# A nanobody against a Flavobacterium lipocalin-like protein

The target is a lipocalin-like protein from Flavobacterium, and the sequence may represent just one domain of it.

Target sequence: MNNLKITFLLLFILTNLKSVAQNSNAEKILGCWIFKELQFSEQVDFAEELNKNAKNTVVCFTPDGNFTNTKSGVESNKINGTYKISEDGKTIIQKSDISSENEDESAEIHSIDDKLLVFKLEFGKMVFERK

Starting nanobody: QVKLEESGGGLVQAGGSLRLSCAASGSFRKMVAFGWFRQAPGKEREFVADIFRPFNFIYYADSVKGRFTIYRDNYKNTVYLQMNSLKPEDTAVYYCNAQGSKNGKMYWGQGTQVTVSS

In silico complex, binder last:
Amino acid sequence: MNNLKITFLLLFILTNLKSVAQNSNAEKILGCWIFKELQFSEQVDFAEELNKNAKNTVVCFTPDGNFTNTKSGVESNKINGTYKISEDGKTIIQKSDISSENEDESAEIHSIDDKLLVFKLEFGKMVFERK
Amino acid sequence: QVKLEESGGGLVQAGGSLRLSCAASGSFRKMVAFGWFRQAPGKEREFVADIFRPFNFIYYADSVKGRFTIYRDNYKNTVYLQMNSLKPEDTAVYYCNAQGSKNGKMYWGQGTQVTVSS
């Protein structure tokens, strides 16, 4: 009886510590990031056009769980939405205000540091620089 | 691979509105971006609007900014182009485009005619 209660308490503590430790990406992602590059895993015919179209995109994440994206200096292109970082810290889950009412979008967080925010997608990587 | 079918084109008076739909079948969730292009007679195909997957990054051609709205419905596998305040110069065949993550393929629909009368 006492060993089962102790084992349960230790498991509860370990799961909570793991959850807290994996939320560091939720702090690192805060602020604004400017699009740098779409990196494709394979050679793609449209790579230059896609990179050109995404040039000057700025995405910002706020502590209240909101994001915005804009093309630099163009307010009429502003998109608002909400985001969350998964409990394991490895996934961003987001919903923009203009998307369908029902399905969230997700992307894997490859890395976040002082300079770069990198998402991993099926096609390769999407790279942003801290603004 | 994905197959694209546009609908919603037609004849409309200047100042009017139309909504184009692009129904996708197949690998909708494997596409990195969806977009709309248009081609007027005797002109090259030109970009209209584009929407990227993870955060719905949206880009409009200057000529349609503020009048056209692109959006996506993942449940219906459909991309829309809401066209407001239409002008005669918007007359063109409108093509849906999907840009895949594998093999670098660009997929095109057959197009839908939009005609704006003055």

Residues are numbered sequentially along each chain, not by an antibody scheme. All structures and outcomes here are computer predictions, untested by experiment.

The starting binder sits on the target mainly through CDR2. Its F55 lies in a pocket formed by target F61, F67, I92, Q94 and F119, while its F57 and Y59 rest near target T57. Binder R29, R53 and R72 form salt bridges with target E103 or E105. To the sides, binder V32 meets target F123 and binder M106 meets target F46.

Each mutant is built on the current lead, the best design so far, and compared with it. Substitutions always refer to the binder.

## CDR2 and the loops beside it

Problem: V32 in CDR1 touches target F123, and N56 in CDR2 hydrogen-bonds to target S96. What do V32F and N56T do together?

Solution: The mutant ranks better and becomes the current lead. F32 reaches target L38 as well as F123, and T56 keeps the hydrogen bond while adding contact with target I79 and I98. Both plausibly bury more nonpolar surface, though their shares cannot be separated.

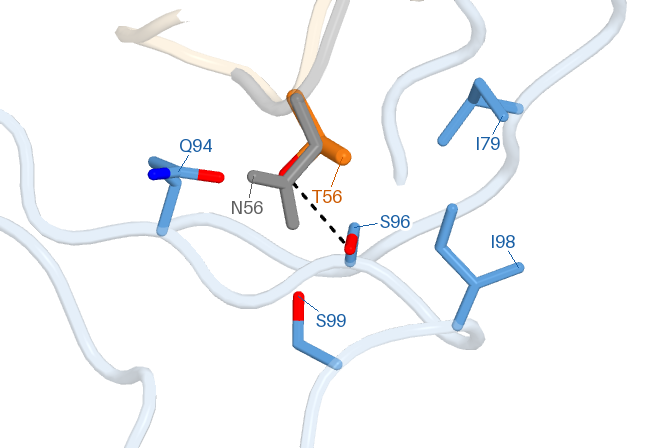
N56T near target I79, S96 and I98, with the old side chain gray, the new one orange and target residues blue. The close-ups each come from a single predicted structure, whose polar contacts are dashed; the text counts only contacts that most of the models share.

Problem: S101 in CDR3 forms a backbone-to-backbone hydrogen bond with target F123. How does S101K fare?

Solution: It ranks about the same, so the lead keeps serine. The backbone bond disappears, and K101 only grazes target E122 and F123. A positive charge near a glutamate seems to offer little when no salt bridge forms.

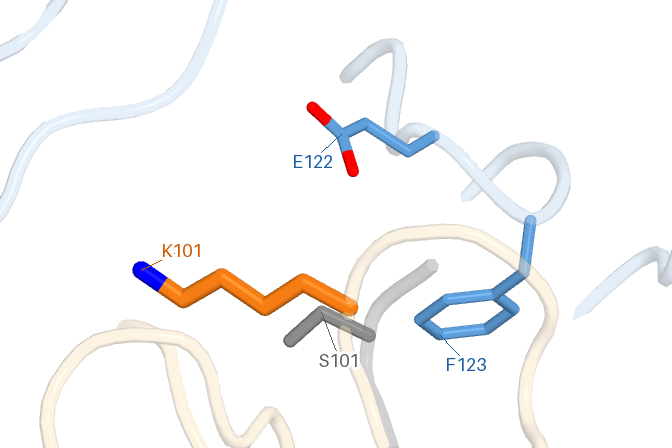
S101K beside target E122 and F123.

Problem: I58 in CDR2 rests against target I79. What follows from I58R?

Solution: The predicted effect is negative, and I58 stays. Arginine touches target I79 and I98, but binder F55 loses its backbone hydrogen bond to target N69, and binder T56 loses its hold on target S96 and I98. A long, charged side chain among these isoleucines probably unsettles its CDR2 neighbors.

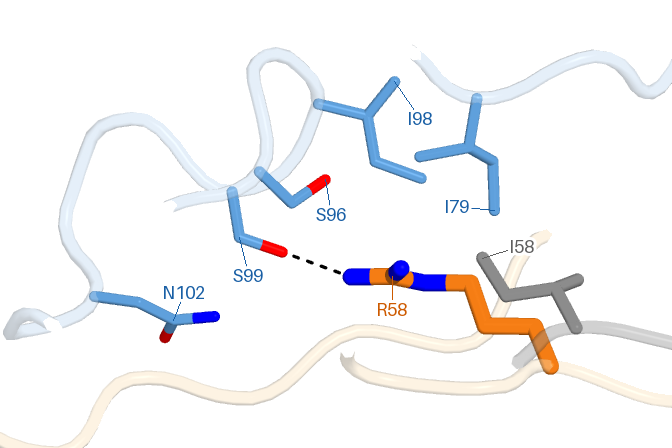
I58R with target I79, S96 and I98.

Problem: P54 lies on target M126, T56 contacts target I79, S96 and I98, and S101 bonds to the backbone of target F123. What if P54R, T56W and S101H are combined?

Solution: This mutant ranks far worse and is dropped. R54 bonds to the backbone of target S106, W56 lies against target S96, S99 and E105, and H101 meets target E122 and F123. Meanwhile binder F55 leaves target F61 and F67. Bulky residues on both sides may pull it from its pocket, although no single substitution can be blamed.

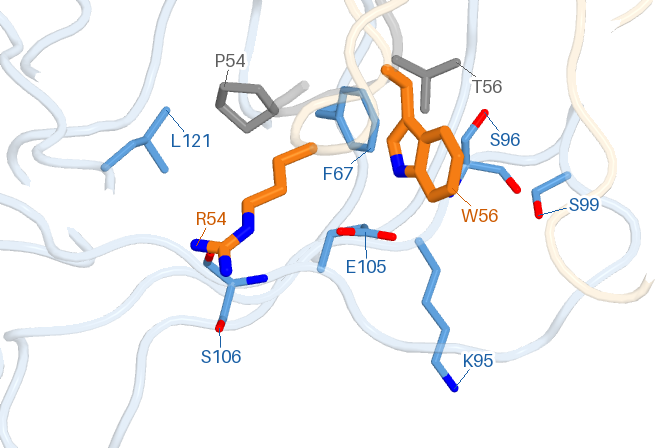
T56W and P54R among target S96, S99, E105 and S106.

Problem: F57 spreads across target T57, V59, N69, M126 and F128. What does F57P do?

Solution: It is expected to hurt badly, and the lead stands. The mutant has no reliably predicted binding mode. Proline removes a backbone NH and restricts the chain's angles, so it may distort the stretch of CDR2 that positions F55.

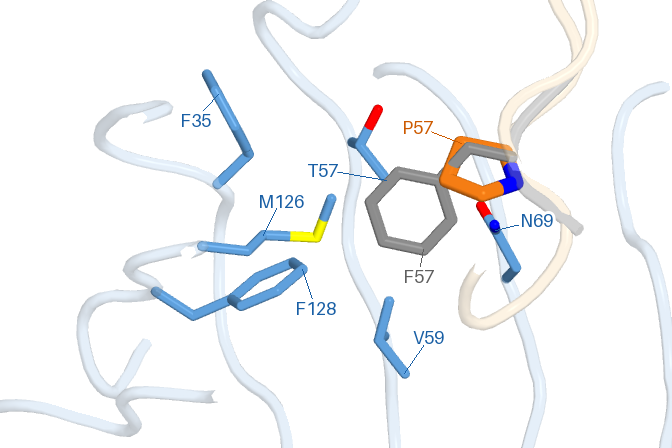
F57P near target T57, V59, N69, M126 and F128.

## Positions 59 and 54 of CDR2

Problem: Y59 lies along target N53, A54, T57 and K71, and hydrogen-bonds to that threonine. How does Y59D compare?

Solution: The predicted effect is positive, and D59 joins the lead. Aspartate stays against target N53 and forms a salt bridge with target K71. Elsewhere, binder F52, F55 and F57 gain contacts with target L50, V59 and F35, respectively. A short acid paired with the lysine apparently suits this polar spot better than a broad ring.

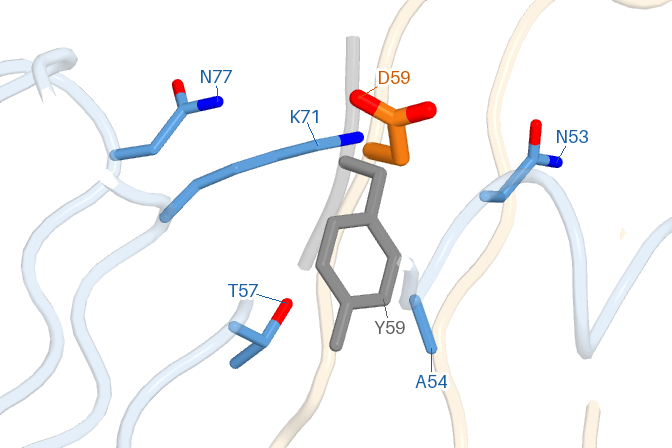
Y59D beside target N53, A54, T57 and K71.

Problem: P54 now touches target Q94 and M126, and D59 pairs with target K71. What comes of P54D together with D59Y?

Solution: The pair ranks far worse and is discarded, with no dependable placement on the target. This sequence is simply the previous lead plus P54D, which points to the aspartate. An acid may be poorly tolerated between nonpolar target M126 and negatively charged target E105.

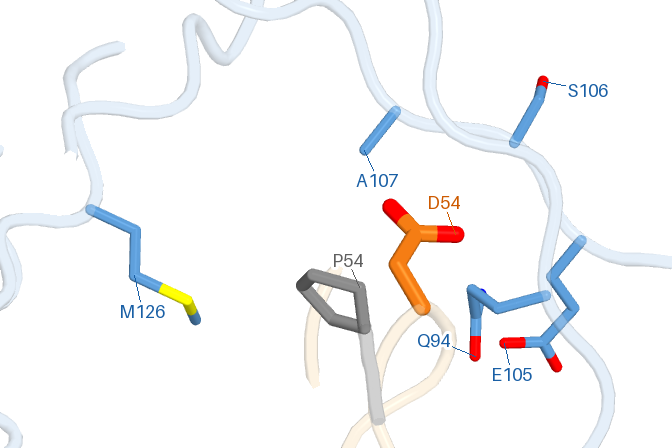
P54D, overlaid on the earlier design's pose, near target Q94, E105 and M126.

Problem: Starting from those same contacts of P54 and D59, what do P54G and D59E do?

Solution: The predicted effect is neutral, and neither is kept. The binder shifts, with G54 making backbone hydrogen bonds to target E105, S106 and A107. E59 bonds to the backbone of target A54 instead of pairing with K71. Binder F32 trades target L38, L121 and M126 for F40 and L50, so gains and losses may roughly cancel.

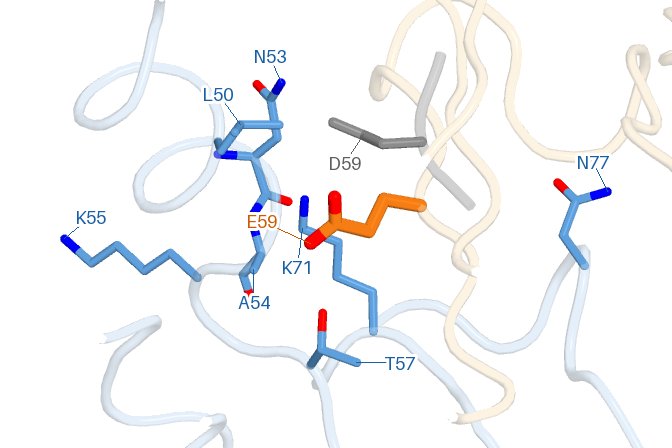
D59E with target N53, A54 and K71.

## The pocket and the surfaces around it

Problem: F55 fills the pocket of target V59, F61, F67, I92, Q94 and F119, and its backbone bonds to target N69 and Q94. M106 in CDR3 touches target F46. How do F55E and M106F fare?

Solution: Together they are expected to hurt severely, and the lead is unchanged. No trustworthy arrangement of the complex emerges. Burying a carboxylate in an oily pocket is the likelier cause, but M106F is not tested alone.

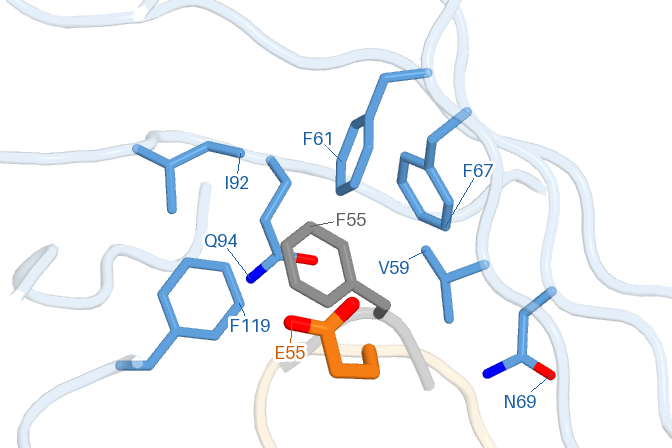
F55E, overlaid on the earlier design's pose, among target F61, F67, I92 and F119.

Problem: R53 forms a salt bridge with target E105, F57 covers target F35, A54, T57, V59 and F128, and I58 brushes target I79 and I98. What is the effect of R53Y, F57L and I58F?

Solution: The predicted effect is strongly negative, so all three are set aside. Y53 touches target E105 without a charge pair, L57 contacts target T57, M126 and F128, and F58 meets target N69, N77 and I79. Binder F37 and F52 lose target F46 and L50, respectively. The combination may seat CDR2 differently, but the contacts do not single out a cause.

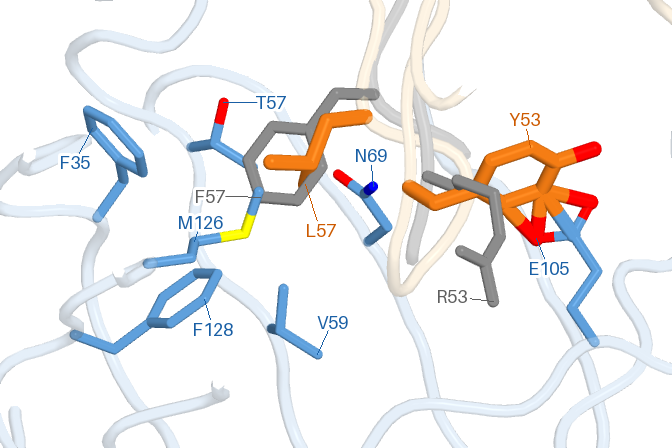
F57L and R53Y with target T57, E105, M126 and F128.

Problem: F55 reaches target F61, F67 and I92 in the pocket. What happens with F55I alone?

Solution: The mutant ranks far worse, and phenylalanine remains. I55 touches only target A107 and F119 and loses the backbone bonds to target N69 and Q94. Binder F32 also loses target L38, L121 and M126. Being hydrophobic is evidently not enough: a shorter side chain that branches near the backbone probably cannot fill this space.

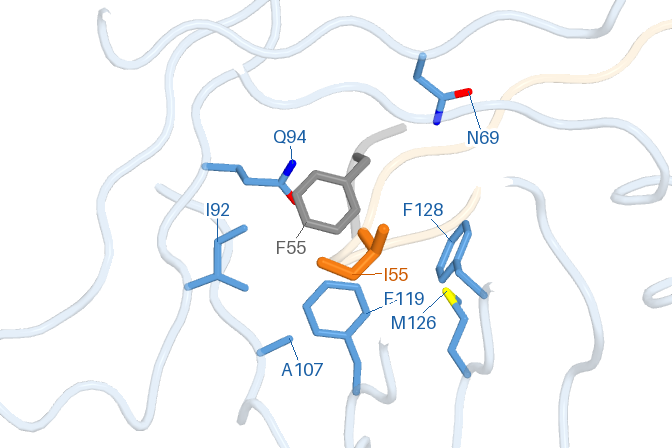
F55I near target Q94, A107 and F119.

Problem: F32 contacts target L38, L121, F123 and M126, while Q99 in CDR3 skims target F40, V44, L50 and F123. What do F32L and Q99F bring?

Solution: They are expected to hurt and are not carried forward. F99 settles against target F40 and L50, but L32 retains only target L38 and L121. Binder F52 also loses target A54 and M126. The smaller residue at 32 may give up more than the ring at 99 adds, or that ring may itself crowd the interface.

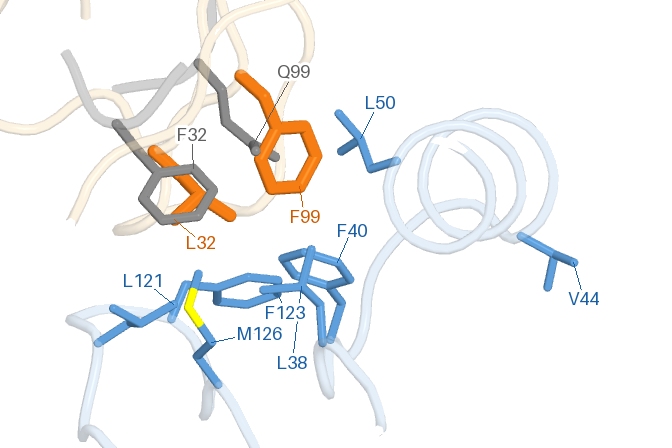
F32L and Q99F among target L38, F40, L50, L121 and F123.

Problem: A33 in CDR1 lightly touches target L50, and F55 sits in its pocket by target F61 and F67. How does a mutant with A33I and F55Y rank?

Solution: It ranks far worse, leaving the lead as it is, and its position on the target is uncertain. Tyrosine's hydroxyl may lack room or a partner in the pocket. The larger I33 could also disturb the binder's own packing.

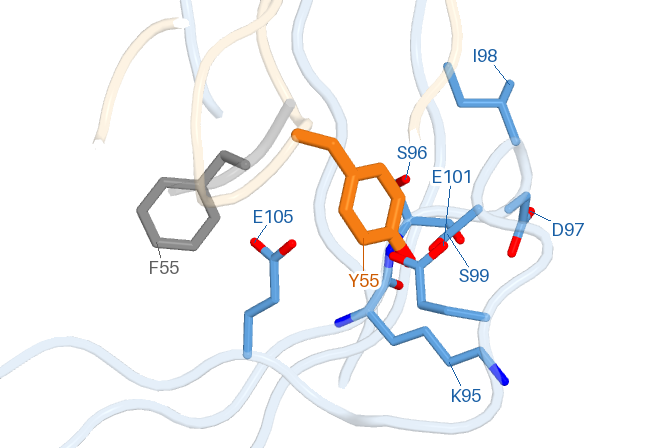
F55Y, overlaid on the earlier design's pose, with target S96, I98 and E105.

## CDR3, CDR1 and the patch around target F123

Problem: R53 pairs with target E105, and Q99 makes only glancing contact with target F40, V44, L50 and F123. What about R53Q with Q99L?

Solution: This pair is expected to help, and the mutant takes over as the current lead. L99 nestles against target F40, F46 and F123. Q53 still touches target E105, without the salt bridge, and the backbone of binder T56 gains a bond to target N69. Leucine among aromatic rings is a plausible source of the gain, though it is not isolated.

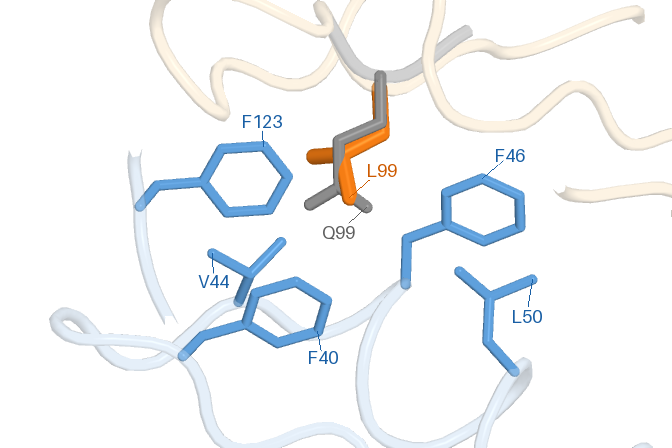
Q99L beside target F40, F46 and F123.

Problem: F32 lies on target L38, L121 and F123, and F55 occupies the pocket. What results from F32W and F55A?

Solution: The predicted effect is sharply negative, and both are rejected. W32 leaves target L38 and contacts F40, L121, E122 and F123. A55 keeps the backbone bonds to target N69 and Q94 but none of the pocket packing. Those bonds seem unable to make up for an empty pocket, although tryptophan may share the blame.

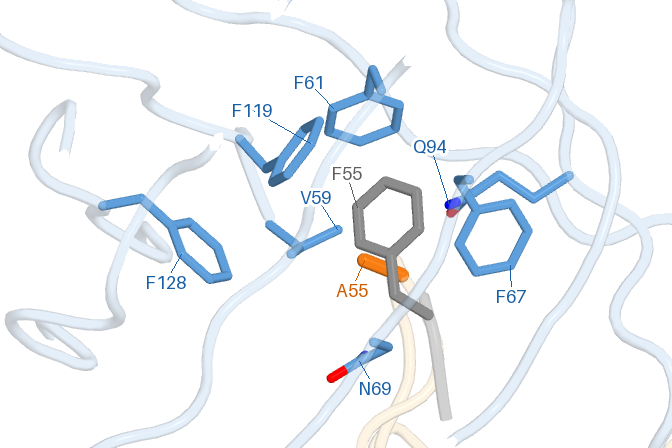
F55A among target V59, F61, F67, N69, Q94 and F119.

Problem: F32 has those same partners, and G100 in CDR3 just reaches target F123. How do F32Y and G100L perform?

Solution: The mutant ranks worse and does not replace the lead. Y32 hydrogen-bonds to the side chain and backbone of target E122 but loses target L38, while L100 finds no lasting partner. The new polar bonds may not repay the lost packing, or CDR3 may need glycine's flexibility.

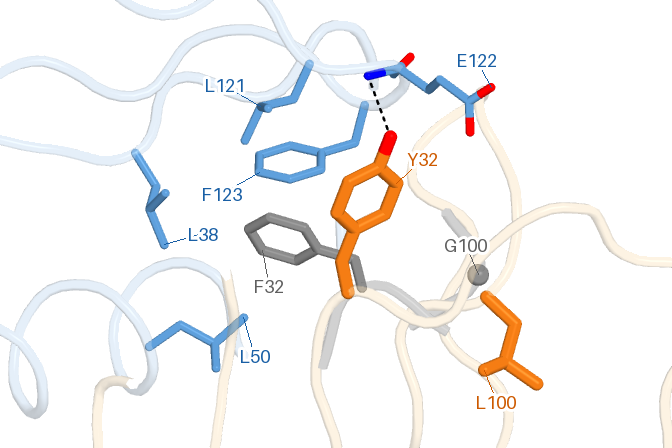
F32Y and G100L near target L38, L121, E122 and F123.

## The middle of CDR2

Problem: F55 contacts target V59, F61, F67, I92, Q94 and F119, and S101 now only grazes target E122 and F123. What do F55M and S101N do?

Solution: They are expected to hurt, so the lead holds. M55 keeps the backbone bonds and much of the pocket and adds target F128, but misses target F67 and I92. N101 remains as peripheral as serine. Flexible methionine probably imitates the ring only in part, though the two substitutions are not separated.

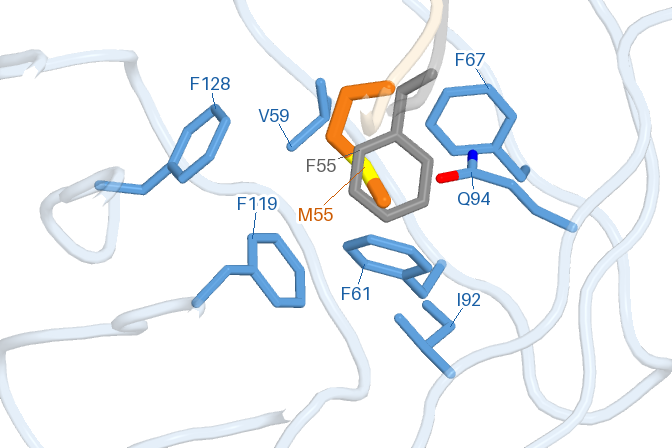
F55M with target V59, F61, F67, I92, F119 and F128.

Problem: Q53 touches target E105, P54 touches target Q94 and M126, and F57 covers target F35, A54, T57, V59, M126 and F128. What is the outcome of Q53R, P54I and F57I?

Solution: The mutant ranks better and becomes the lead. R53 restores the salt bridge with target E105. I54 only brushes target Q94, A107 and L121, and I57 keeps just target T57. Elsewhere, the backbone of binder I58 bonds to target K71, and binder F37 and W108 gain target E49 and F46, respectively. These gains may outweigh the lost packing, but the contacts explain the result only partly, and no one substitution earns the credit.

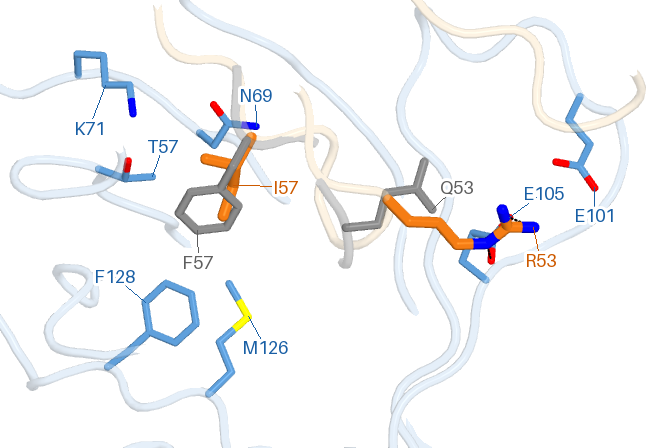
F57I and Q53R with target T57, K71, E105, M126 and F128.

## The whole interface

This last mutant is the best design overall. It carries V32F, P54I, N56T, F57I, Y59D and Q99L, ranks far better than the starting nanobody, and has a confidently predicted interface.

Final nanobody: QVKLEESGGGLVQAGGSLRLSCAASGSFRKMFAFGWFRQAPGKEREFVADIFRIFTIIDYADSVKGRFTIYRDNYKNTVYLQMNSLKPEDTAVYYCNALGSKNGKMYWGQGTQVTVSS

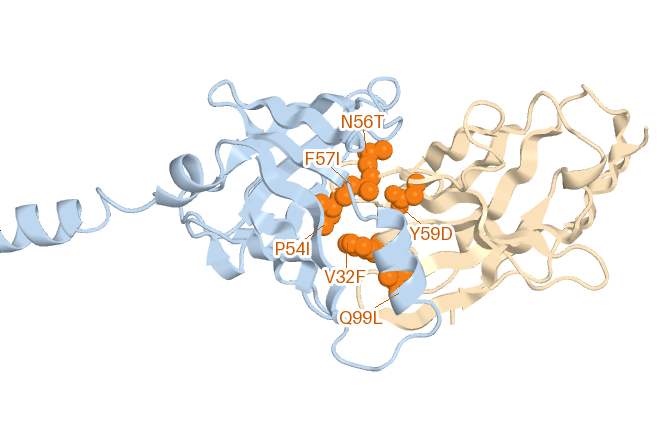
The final complex, with the target pale blue, the binder pale orange and side chains that differ from the start as orange spheres.

Above all, the predictions favor phenylalanine at binder position 55, filling the pocket of target V59, F61, F67, I92 and F119 while its backbone bonds to target N69 and Q94. Every mutant that replaces it ranks worse, the methionine mutant least severely.

Around that anchor, they favor nonpolar side chains on the patch of target L38, F40, L121 and F123, with phenylalanine at binder position 32 and leucine at 99. Threonine at 56 suits the mix of target S96, I79 and I98, and isoleucine at 58 suits target I79. A short acid at 59 pairs with target K71. Arginine at 53 pairs with target E105, although glutamine also appears in an improved mutant. Positions 54 and 57 can take isoleucine, at least in combination, so 57 need not be aromatic.

The predictions argue against proline at 57, arginine at 58, aspartate at 54 and isoleucine at 55. Less directly, they also disfavor charged, polar or tiny residues in the pocket, and bulky ones on both sides of F55.